Interviewer: The target is the PqqD family protein from Tistrella, and the binder is a nanobody.
Target sequence: MTQPAPASSVLSPETLVRIRPGILTAEMDGETVLLDAESGAYSALGSTGSRIAALIAEPVSLGDLCRQLTGIYAVDSETCLADVTPFLEGLIGDGLVDVAG
Starting nanobody sequence: QVQLVESGGGLVQAGGSLRLACIASGRISSSYVMAWFRQAPGKEREFVAAIKLSNGKTYYGESVKGRFTISRDNAKNTVYLQMNRLKPEDTAVYFCAAVGILPGPPSDESDFNFWGQGTQVTVSS

The two are predicted to dock like this:
């Protein structure tokens, strides 16, 4: 599905995202911690966030990310996209995730 | 880091009401899901209610549906649990919980990675 130009800085299903190169990743007790050692920005992720972090270790579109997540969780694609978008926006705002494309 | 502090617990007679509050501090985005769980002595933590901060969608455990209401402050840093028509079996420590993202309905405590220390609710007959 083609998307119109974004009205502002908006993630779309075609947007590619990934963990920014240089971000440190640690797993502890089923949690993942992402850390930017230079800025001190970090995020402690629960089980779903940890799975997302693993899936975006290499660039992936939001659409493809949600297709993978709907294969794991009892959620439809529209709901998944609505949930994942603000989650990724938060990580991008912290400098932990990049828009790759 | 998210920190959660519960308040509003206490002793109440059966049929009465209490309102719990959970104040969250730290970095919280609209993707967060906040929830209440409870634990009676010798029992596992039981899901009570949850709310998605992005759209206000709510979920309830079957034992409290129709009696309890979860809500949020528009500032999105405080979540409330209004507990009506309380029964002695509602006696428990009530915990606030949070997670940065949870697609689909909450199922159990393993879905959440941030927890408060709990507040006691005691319902006398």
């Amino acid at each position: 599905m083609t998307q119109p130009a974004p009205a502002s800085s908006v993630l779309s299903p075609e947007t590619l995202v990934r963990i920014r190169p240089g971000i440190l990743t640690a797993e502890m007790d089923g949690e993942t911690v992402l850390l930017d050692a230079e800025s001190g920005a970090y995020s402690a992720l629960g089980s779903t966030g940890s799975r997302i972090a693993a899936l975006i270790a290499e660039p992936v579109s939001l659409g493809d990310l949600c297709r993978q997540l709907t294969g794991i969780y009892a959620v439809d694609s529209e709901t998944c996209l609505a949930d994942v978008t603000p989650f990724l926006e938060g990580l991008i705002g912290d400098g932990l995730v990049d828009v790759a494309g | 880091q998210v920190q959660l502090v519960e308040s509003g617990g206490g002793l109440v007679q059966a049929g009465g009401s209490l309102r719990l509050a959970c104040i969250a501090s730290g970095r919280i985005s609209s993707s967060y899901v906040m929830a209440w769980f409870r634990q009676a002595p010798g029992k596992e933590r039981e899901f009570v209610a949850a709310i998605k901060l992005s759209n206000g969608k709510t979920y309830y455990g079957e034992s409290v549906k129709g009696r309890f209401t979860i809500s949020r402050d528009n500032a999105k840093n405080t979540v409330y649990l209004q507990m009506n028509r309380l029964k002695p079996e509602d006696t428990a420590v009530y915990f606030c919980a949070a997670v940065g993202i949870l697609p689909g309905p909450p199922s159990d405590e393993s879905d959440f990675n941030f927890w408060g220390q709990g507040t006691q609710v005691t319902v006398s007959s």
What stands behind the outcomes we'll discuss?

Designer: Structures and outcomes alike are computed, not measured: each effect on binding is judged from how a structure prediction model scores the interface.

Interviewer: Counting straight along the nanobody chain, the first variant pairs S31D, in the first binding loop (CDR1), with P103D, in the third (CDR3). What happens?

Designer: Predicted affinity is far lower, so the starting design remains the baseline. There, S31 packs against the target's P86 and F87, while P103 rests on the target's T48, Y73 and V75. With both aspartates in place, the model no longer settles on a confident placement, so there are no new contacts to read. A likely reason is that a charged side chain is a poor match for largely nonpolar surroundings, though the pair can't tell us which swap matters more.

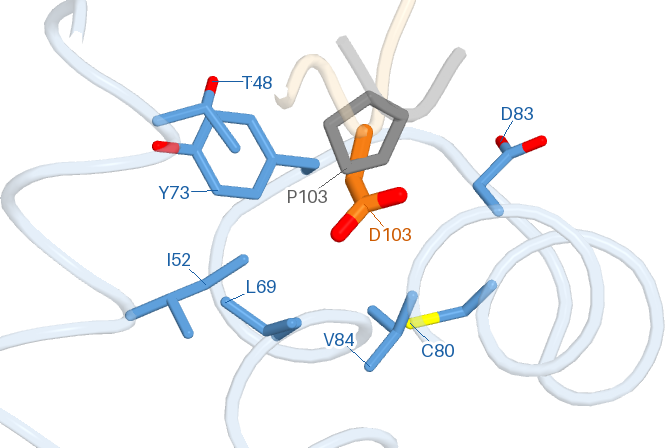
P103D, with the old side chain gray, the new one orange and the target's T48, I52, L69, Y73, C80, D83 and V84 in blue, the variant being laid onto the earlier design's pose. In every panel, a dashed line is a polar contact in that particular model; a bond that most other predictions lack is treated as absent in the text.

Interviewer: The next variant stays within CDR3, with I101L and P103G. Isoleucine and leucine are the same size, so is this a gentler change?

Designer: Not by this measure: the pair is strongly disfavored by the calculation, and the baseline stands. I101 begins in a pocket formed by the target's T48, I52, D83, V84 and F87, and P103 covers T48, Y73 and V75. Again the variant has no reliable pose. Glycine has no side chain to cover that second patch, which may contribute, but I101L changes at the same time and could matter too.

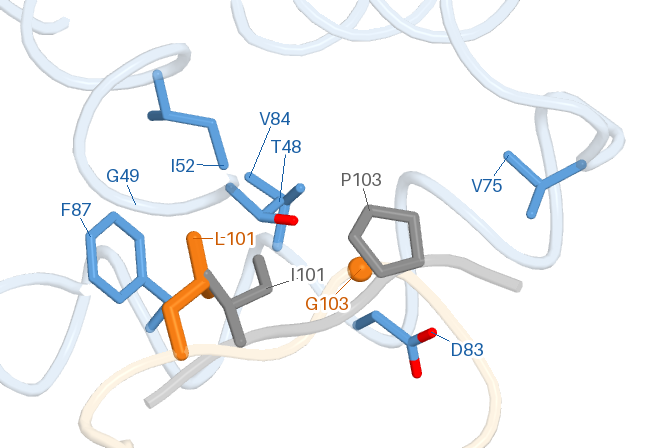
I101L and P103G beside the target's T48, G49, I52, V75, D83, V84 and F87.

Interviewer: Now L102G and P103L, neighbors in CDR3. One large side chain goes and another arrives next door. Does that help?

Designer: The predicted effect is positive, and large, so this variant becomes the baseline. L102 makes only slight contact with the target's T48 and D83, and G102 does no less. At 103, leucine keeps the proline's contacts with T48, Y73 and V75 and adds L69, C80 and D83. The likely gain is more nonpolar surface buried by L103. It outweighs the loss of a hydrogen bond between the binder's N113 and the target's E31, although the two swaps aren't separated.

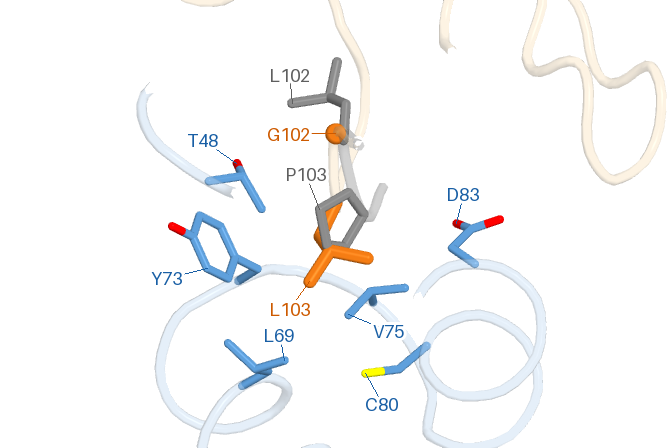
P103L and L102G beside the target's T48, L69, Y73, V75, C80 and D83.

Interviewer: On that baseline, four swaps come together: R27K in CDR1, then I101M, G102D and L103F in CDR3. What is the verdict?

Designer: Predicted affinity is lower, and the four swaps are dropped. Most contacts survive: K27 keeps the salt bridge R27 makes with the target's D94, M101 touches the same residues as I101, and F103 keeps every contact of L103 while adding V84. D102 even gains a hydrogen bond to T48. One contact does disappear, the hydrogen bond from the binder's S54 to the target's D83. That may be part of the cost, but the contacts don't fully explain the drop.

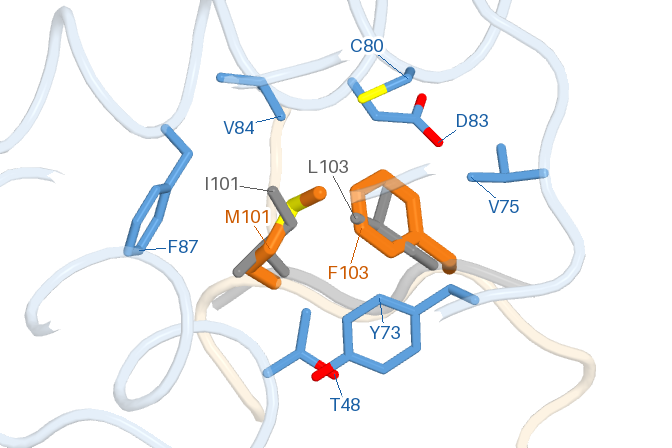
L103F and I101M beside the target's T48, Y73, V75, C80, D83, V84 and F87.

Interviewer: Position 54, in the second binding loop (CDR2), is changed next. The variant combines S54R with S31A in CDR1. How does it fare?

Designer: It is favored by the calculation and becomes the new baseline. S54 offers the target's D83 a hydrogen bond; R54 offers it a salt bridge and also packs on A82 and D83. A31 still covers P86 and F87, as S31 did. The binder's D111 also picks up a hydrogen bond to the target's S47. The opposite charges of R54 and D83 are the plainest reason for the gain, though S31A may share in it.

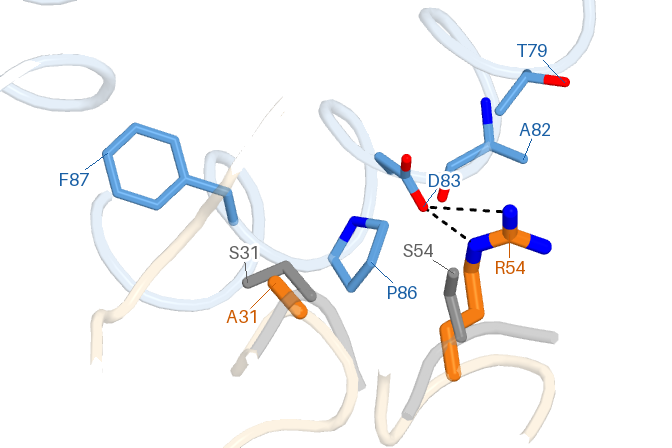
S31A and S54R beside the target's T79, A82, D83, P86 and F87.

Interviewer: Back in CDR3, L103T trims one side chain while G104L enlarges its neighbor. Do they balance out?

Designer: They don't; the predicted effect is negative and large, and the baseline is unchanged. L103 packs on the target's T48, L69, Y73, C80 and D83, whereas G104 only brushes A74 and V75. The variant yields no trustworthy pose. Threonine is smaller and more polar than leucine, so it probably fills this nonpolar site less well, but the bulk added at 104 may also do harm.

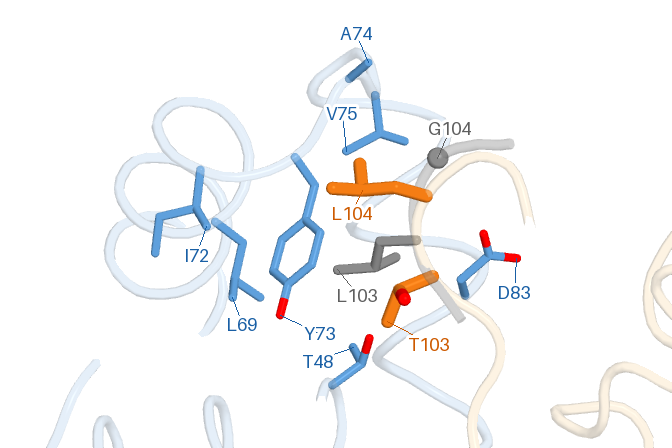
L103T and G104L beside the target's T48, L69, I72, Y73, A74, V75 and D83, the variant being laid onto the earlier design's pose.

Interviewer: The next variant joins A31Q in CDR1 with N113W, near the end of CDR3. Does a large aromatic side chain find something to hold?

Designer: It finds contacts, yet predicted affinity is far lower and both swaps are set aside. N113 packs on the target's E31 and G46, and its side chain hydrogen-bonds to the backbone of A44. W113 gives up that hydrogen bond and spreads over E31, V33, A44 and L45. Q31 still reaches P86 and F87, but the binder's R54 and I101 both lose their packing on D83. Tryptophan's bulk may disturb the neighboring contacts, an inference that A31Q keeps from being certain.

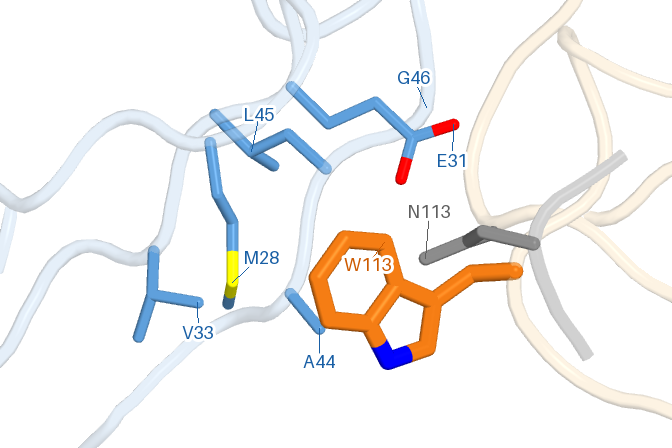
N113W beside the target's M28, E31, V33, A44, L45 and G46.

Interviewer: What if R54 in CDR2 becomes nonpolar? This variant has R54I, with G104S in CDR3.

Designer: The pair is disfavored by the calculation, and the baseline keeps R54. That arginine packs on the target's A82 and D83 and forms a salt bridge with D83; I54 packs on A82 alone. At 104, a faint touch on A74 and V75 becomes a faint touch on Y73. Since isoleucine has no charge to pair with D83, the missing salt bridge is the likeliest cost.

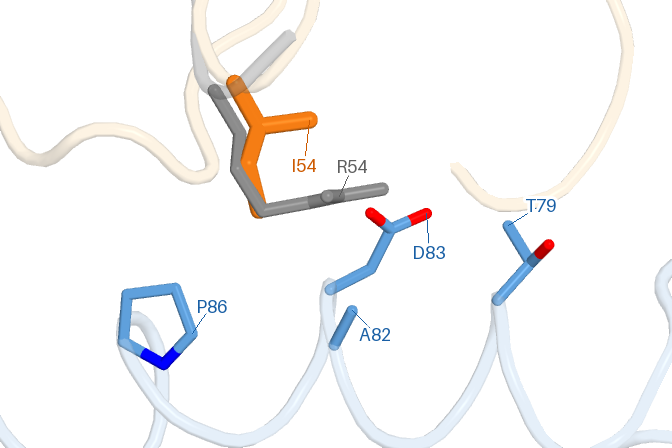
R54I beside the target's T79, A82, D83 and P86.

Interviewer: Then R54K would at least keep the positive charge. It comes with R27L in CDR1 and with G102L and F114N in CDR3. Is that enough?

Designer: Predicted affinity is far lower, so none of the four is kept. K54 only grazes the target's A82 and D83, without the salt bridge. L27 loses the one R27 makes with D94. L102 keeps a light touch on T48 but not on D83, and N114 drops the slight contact F114 has with A44. The backbone of the binder's L103 gains a hydrogen bond to T48, which doesn't compensate. Two lost charge pairs probably account for much of the decline, though four swaps are mixed here.

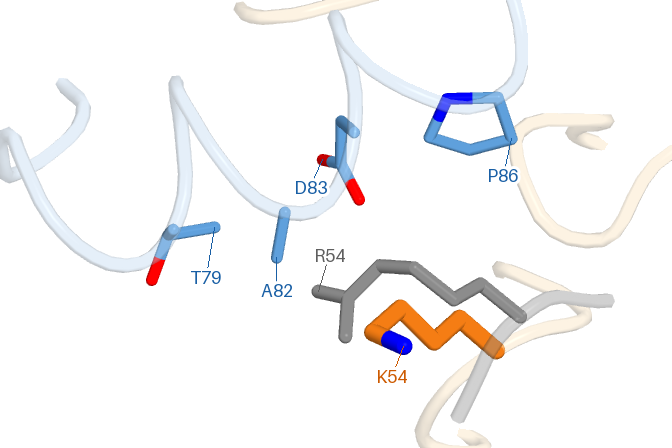
R54K beside the target's T79, A82, D83 and P86.

Interviewer: Another group of four: R27Y in CDR1, with G100Y, L103H and N113H in CDR3. Can added rings do the job?

Designer: The predicted effect is strongly negative, and the baseline holds. Before the change, R27 pairs with the target's D94, G100 just touches F87, L103 packs on T48, L69, Y73, C80 and D83, and N113 packs on E31 and G46 while bonding to the backbone of A44. Afterward no pose is dependable enough to interpret. Histidine is more polar than leucine, so L103H is a plausible contributor, but nothing isolates it.

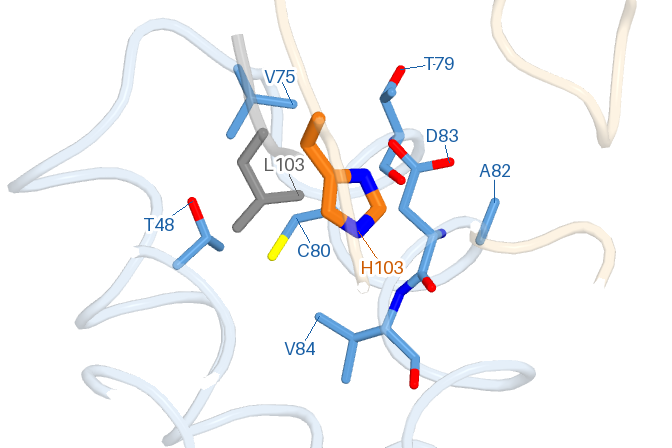
L103H beside the target's T48, V75, T79, C80, A82, D83 and V84, the variant being laid onto the earlier design's pose.

Interviewer: Here are just two swaps, R54L in CDR2 and L103G in CDR3. What becomes of the interface?

Designer: The model can't place it with confidence, and the pair is heavily disfavored by the calculation. The baseline is untouched. R54 supplies the salt bridge to the target's D83, and L103 supplies packing on T48, L69, Y73, C80 and D83. Leucine can't replace the charge and glycine can't replace the nonpolar side chain, so both swaps plausibly hurt.

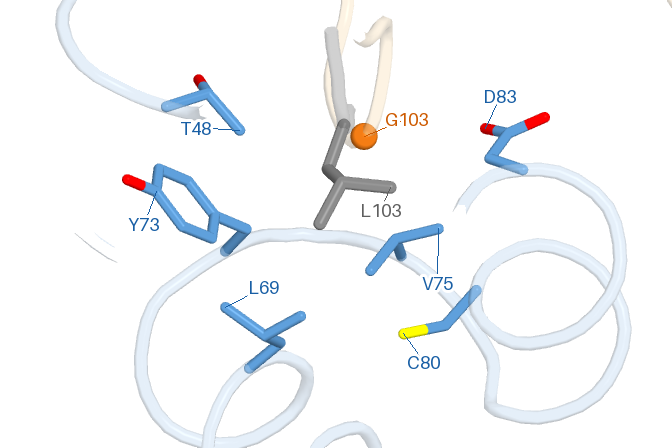
L103G beside the target's T48, L69, Y73, V75, C80 and D83.

Interviewer: R54S restores the starting residue in CDR2, and V99N places a polar side chain early in CDR3. Does the rest of the interface cope?

Designer: Only in part: predicted affinity is far lower, and the variant is dropped. S54 barely meets the target's D83, with no salt bridge, and N99 loses V99's faint contact with G46. The binder's L103 also stops packing on C80. D111 gains hydrogen bonds to T48, to its side chain and its backbone, yet these don't rescue the result. Losing the charge pair at D83 is the likeliest reason, with V99N an open question.

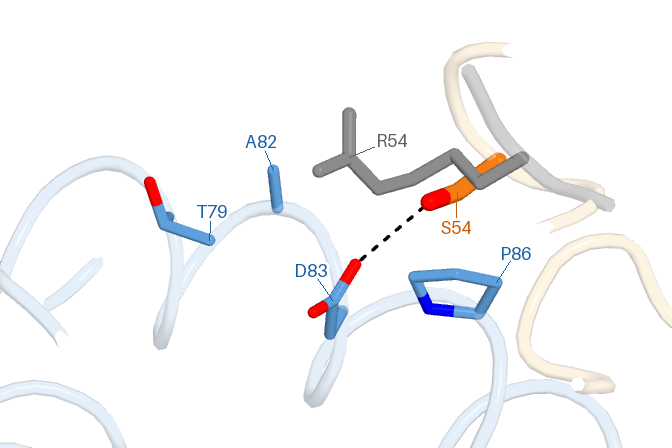
R54S beside the target's T79, A82, D83 and P86.

Interviewer: Four CDR3 swaps now: G100L, S110N, F112Y and F114I. Most of these positions hardly meet the target. Does anything change?

Designer: Yes, the predicted effect is positive, and all four swaps enter the baseline. G100 only grazes the target's F87, while L100 packs on it. The other three positions end without steady target contact: S110 and F114 give up slight touches on S47 and A44, and F112 had none to lose. The backbone of L103 also gains a hydrogen bond to T48. Leucine's nonpolar contact with F87 is a reasonable explanation, but the credit belongs to the group.

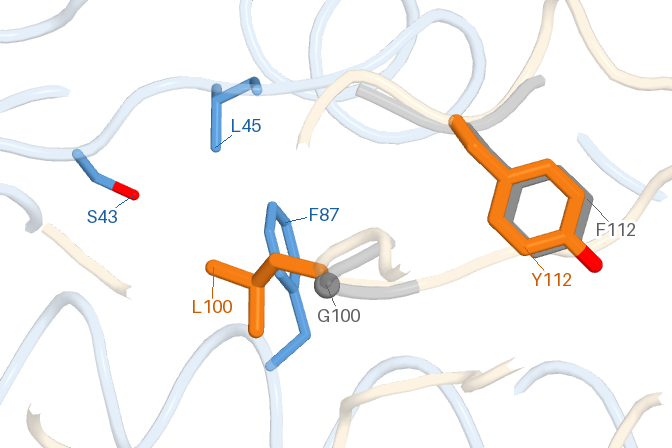
G100L and F112Y beside the target's S43, L45 and F87.

Interviewer: With that baseline, A31L enlarges the CDR1 side chain and R54V shortens the CDR2 one. Which way does it go?

Designer: Down sharply: predicted affinity is far lower, and the baseline stays put. A31 packs on the target's P86 and F87, but the larger L31 finds no steady contact. R54 now pairs with D83 and also hydrogen-bonds to the backbone of A82; V54 merely brushes D83. The binder's Y32 moves in with packing and a hydrogen bond to D83, and N110 forms a backbone hydrogen bond with S47, while D111 loses its own bond to S47 and L103 its packing on D83. The lost charge at 54 is probably costly, and the bulk at 31 may be as well.

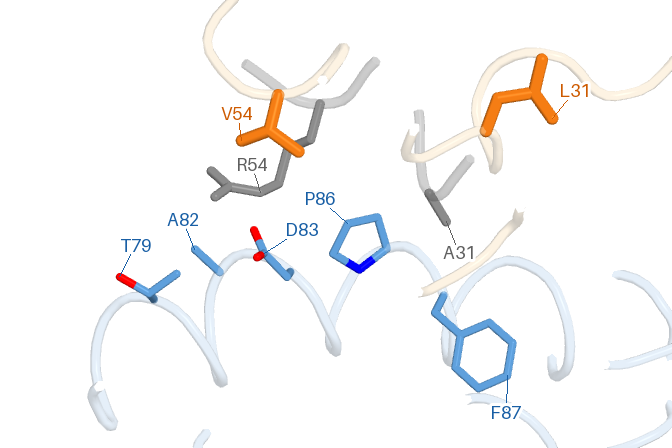
R54V and A31L beside the target's T79, A82, D83, P86 and F87.

Interviewer: R54K returns, this time with only I101L for company. Is it a milder result with fewer swaps?

Designer: No, the pair is again strongly disfavored by the calculation, and neither swap is kept. K54 packs on the target's A82 but loses both the salt bridge to D83 and the hydrogen bond to A82's backbone. L101 holds T48 and F87 and touches D83, but gives up I52 and V84. L103 loses its packing on D83 too. Leucine's different shape may suit the pocket less well than isoleucine's, but the effects of 54 and 101 can't be separated.

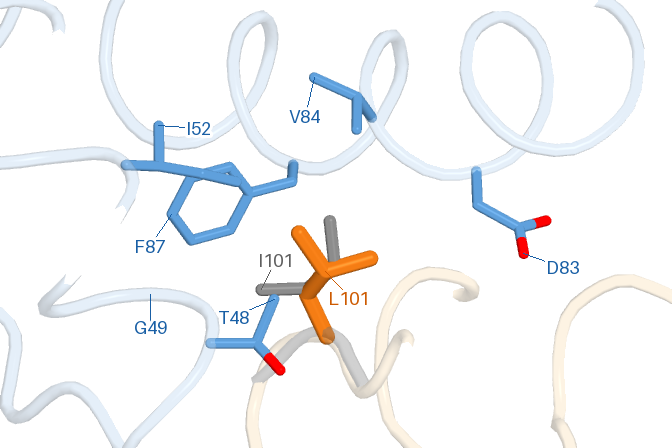
I101L beside the target's T48, G49, I52, D83, V84 and F87.

Interviewer: The next variant has A31V in CDR1, plus V99N, L100I and G102T in CDR3. Do these modest changes in size pay off?

Designer: The predicted effect is negative, so the baseline is retained. V31 loses A31's packing on the target's P86 and F87, and N99 loses a slight touch on G46. I100 keeps F87 and adds L45, while T102 still brushes T48 but not D83. Y32 gains packing and a hydrogen bond at D83, and N110 a backbone bond with S47, but R54 no longer packs on D83 and I101 lets go of I52 and V84. The weaker nonpolar packing is a likely cause, with no single swap to blame.

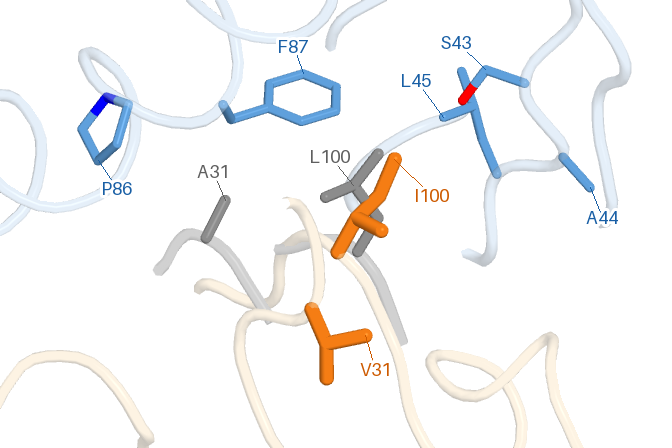
L100I and A31V beside the target's S43, A44, L45, P86 and F87.

Interviewer: So which design ends up on top?

Designer: The baseline carrying S31A, S54R, G100L, L102G, P103L, S110N, F112Y and F114I. Its predicted affinity is far higher than the starting design's, and its modelled interface is confident.
Final nanobody sequence: QVQLVESGGGLVQAGGSLRLACIASGRISSAYVMAWFRQAPGKEREFVAAIKLRNGKTYYGESVKGRFTISRDNAKNTVYLQMNRLKPEDTAVYFCAAVLIGLGPPSDENDYNIWGQGTQVTVSS

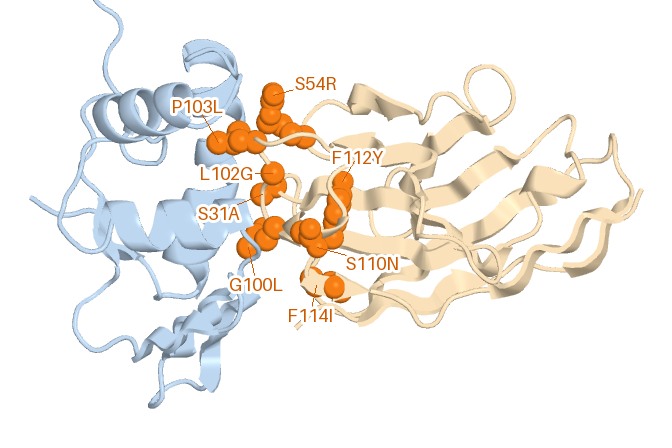
The whole final complex, with the target pale blue, the binder pale orange and the side chains that differ from the start shown as orange spheres.

Interviewer: What, then, does this target want from a binder?

Designer: The predictions favor nonpolar CDR3 side chains over the target's helical surface. Position 103 is best served by leucine, packed on T48, L69, Y73 and D83. Aspartate, glycine, threonine, histidine and phenylalanine all appear there in losing variants, though always with other swaps. Position 101 favors isoleucine, against T48, I52, V84 and F87; leucine and methionine fare worse in company. L100 adds contact with F87.

Beside that surface, D83 calls for positive charge. R54 is the best choice seen, and isoleucine, lysine, leucine, serine and valine all accompany losses, so charge alone doesn't seem to be enough. K52 also pairs with D83 but is never varied, nor is Q1, whose backbone bonds to Y42.

Position 31 favors a small side chain against P86 and F87: alanine is kept, while aspartate, glutamine, leucine and valine all sit in losing variants. N113 seems worth keeping for its hydrogen bond to A44's backbone, and G102 for its small size, with the same caution about combined swaps. What the predictions advise against is putting polar or charged groups at 103, giving up the arginine at 54, or adding bulk at 31.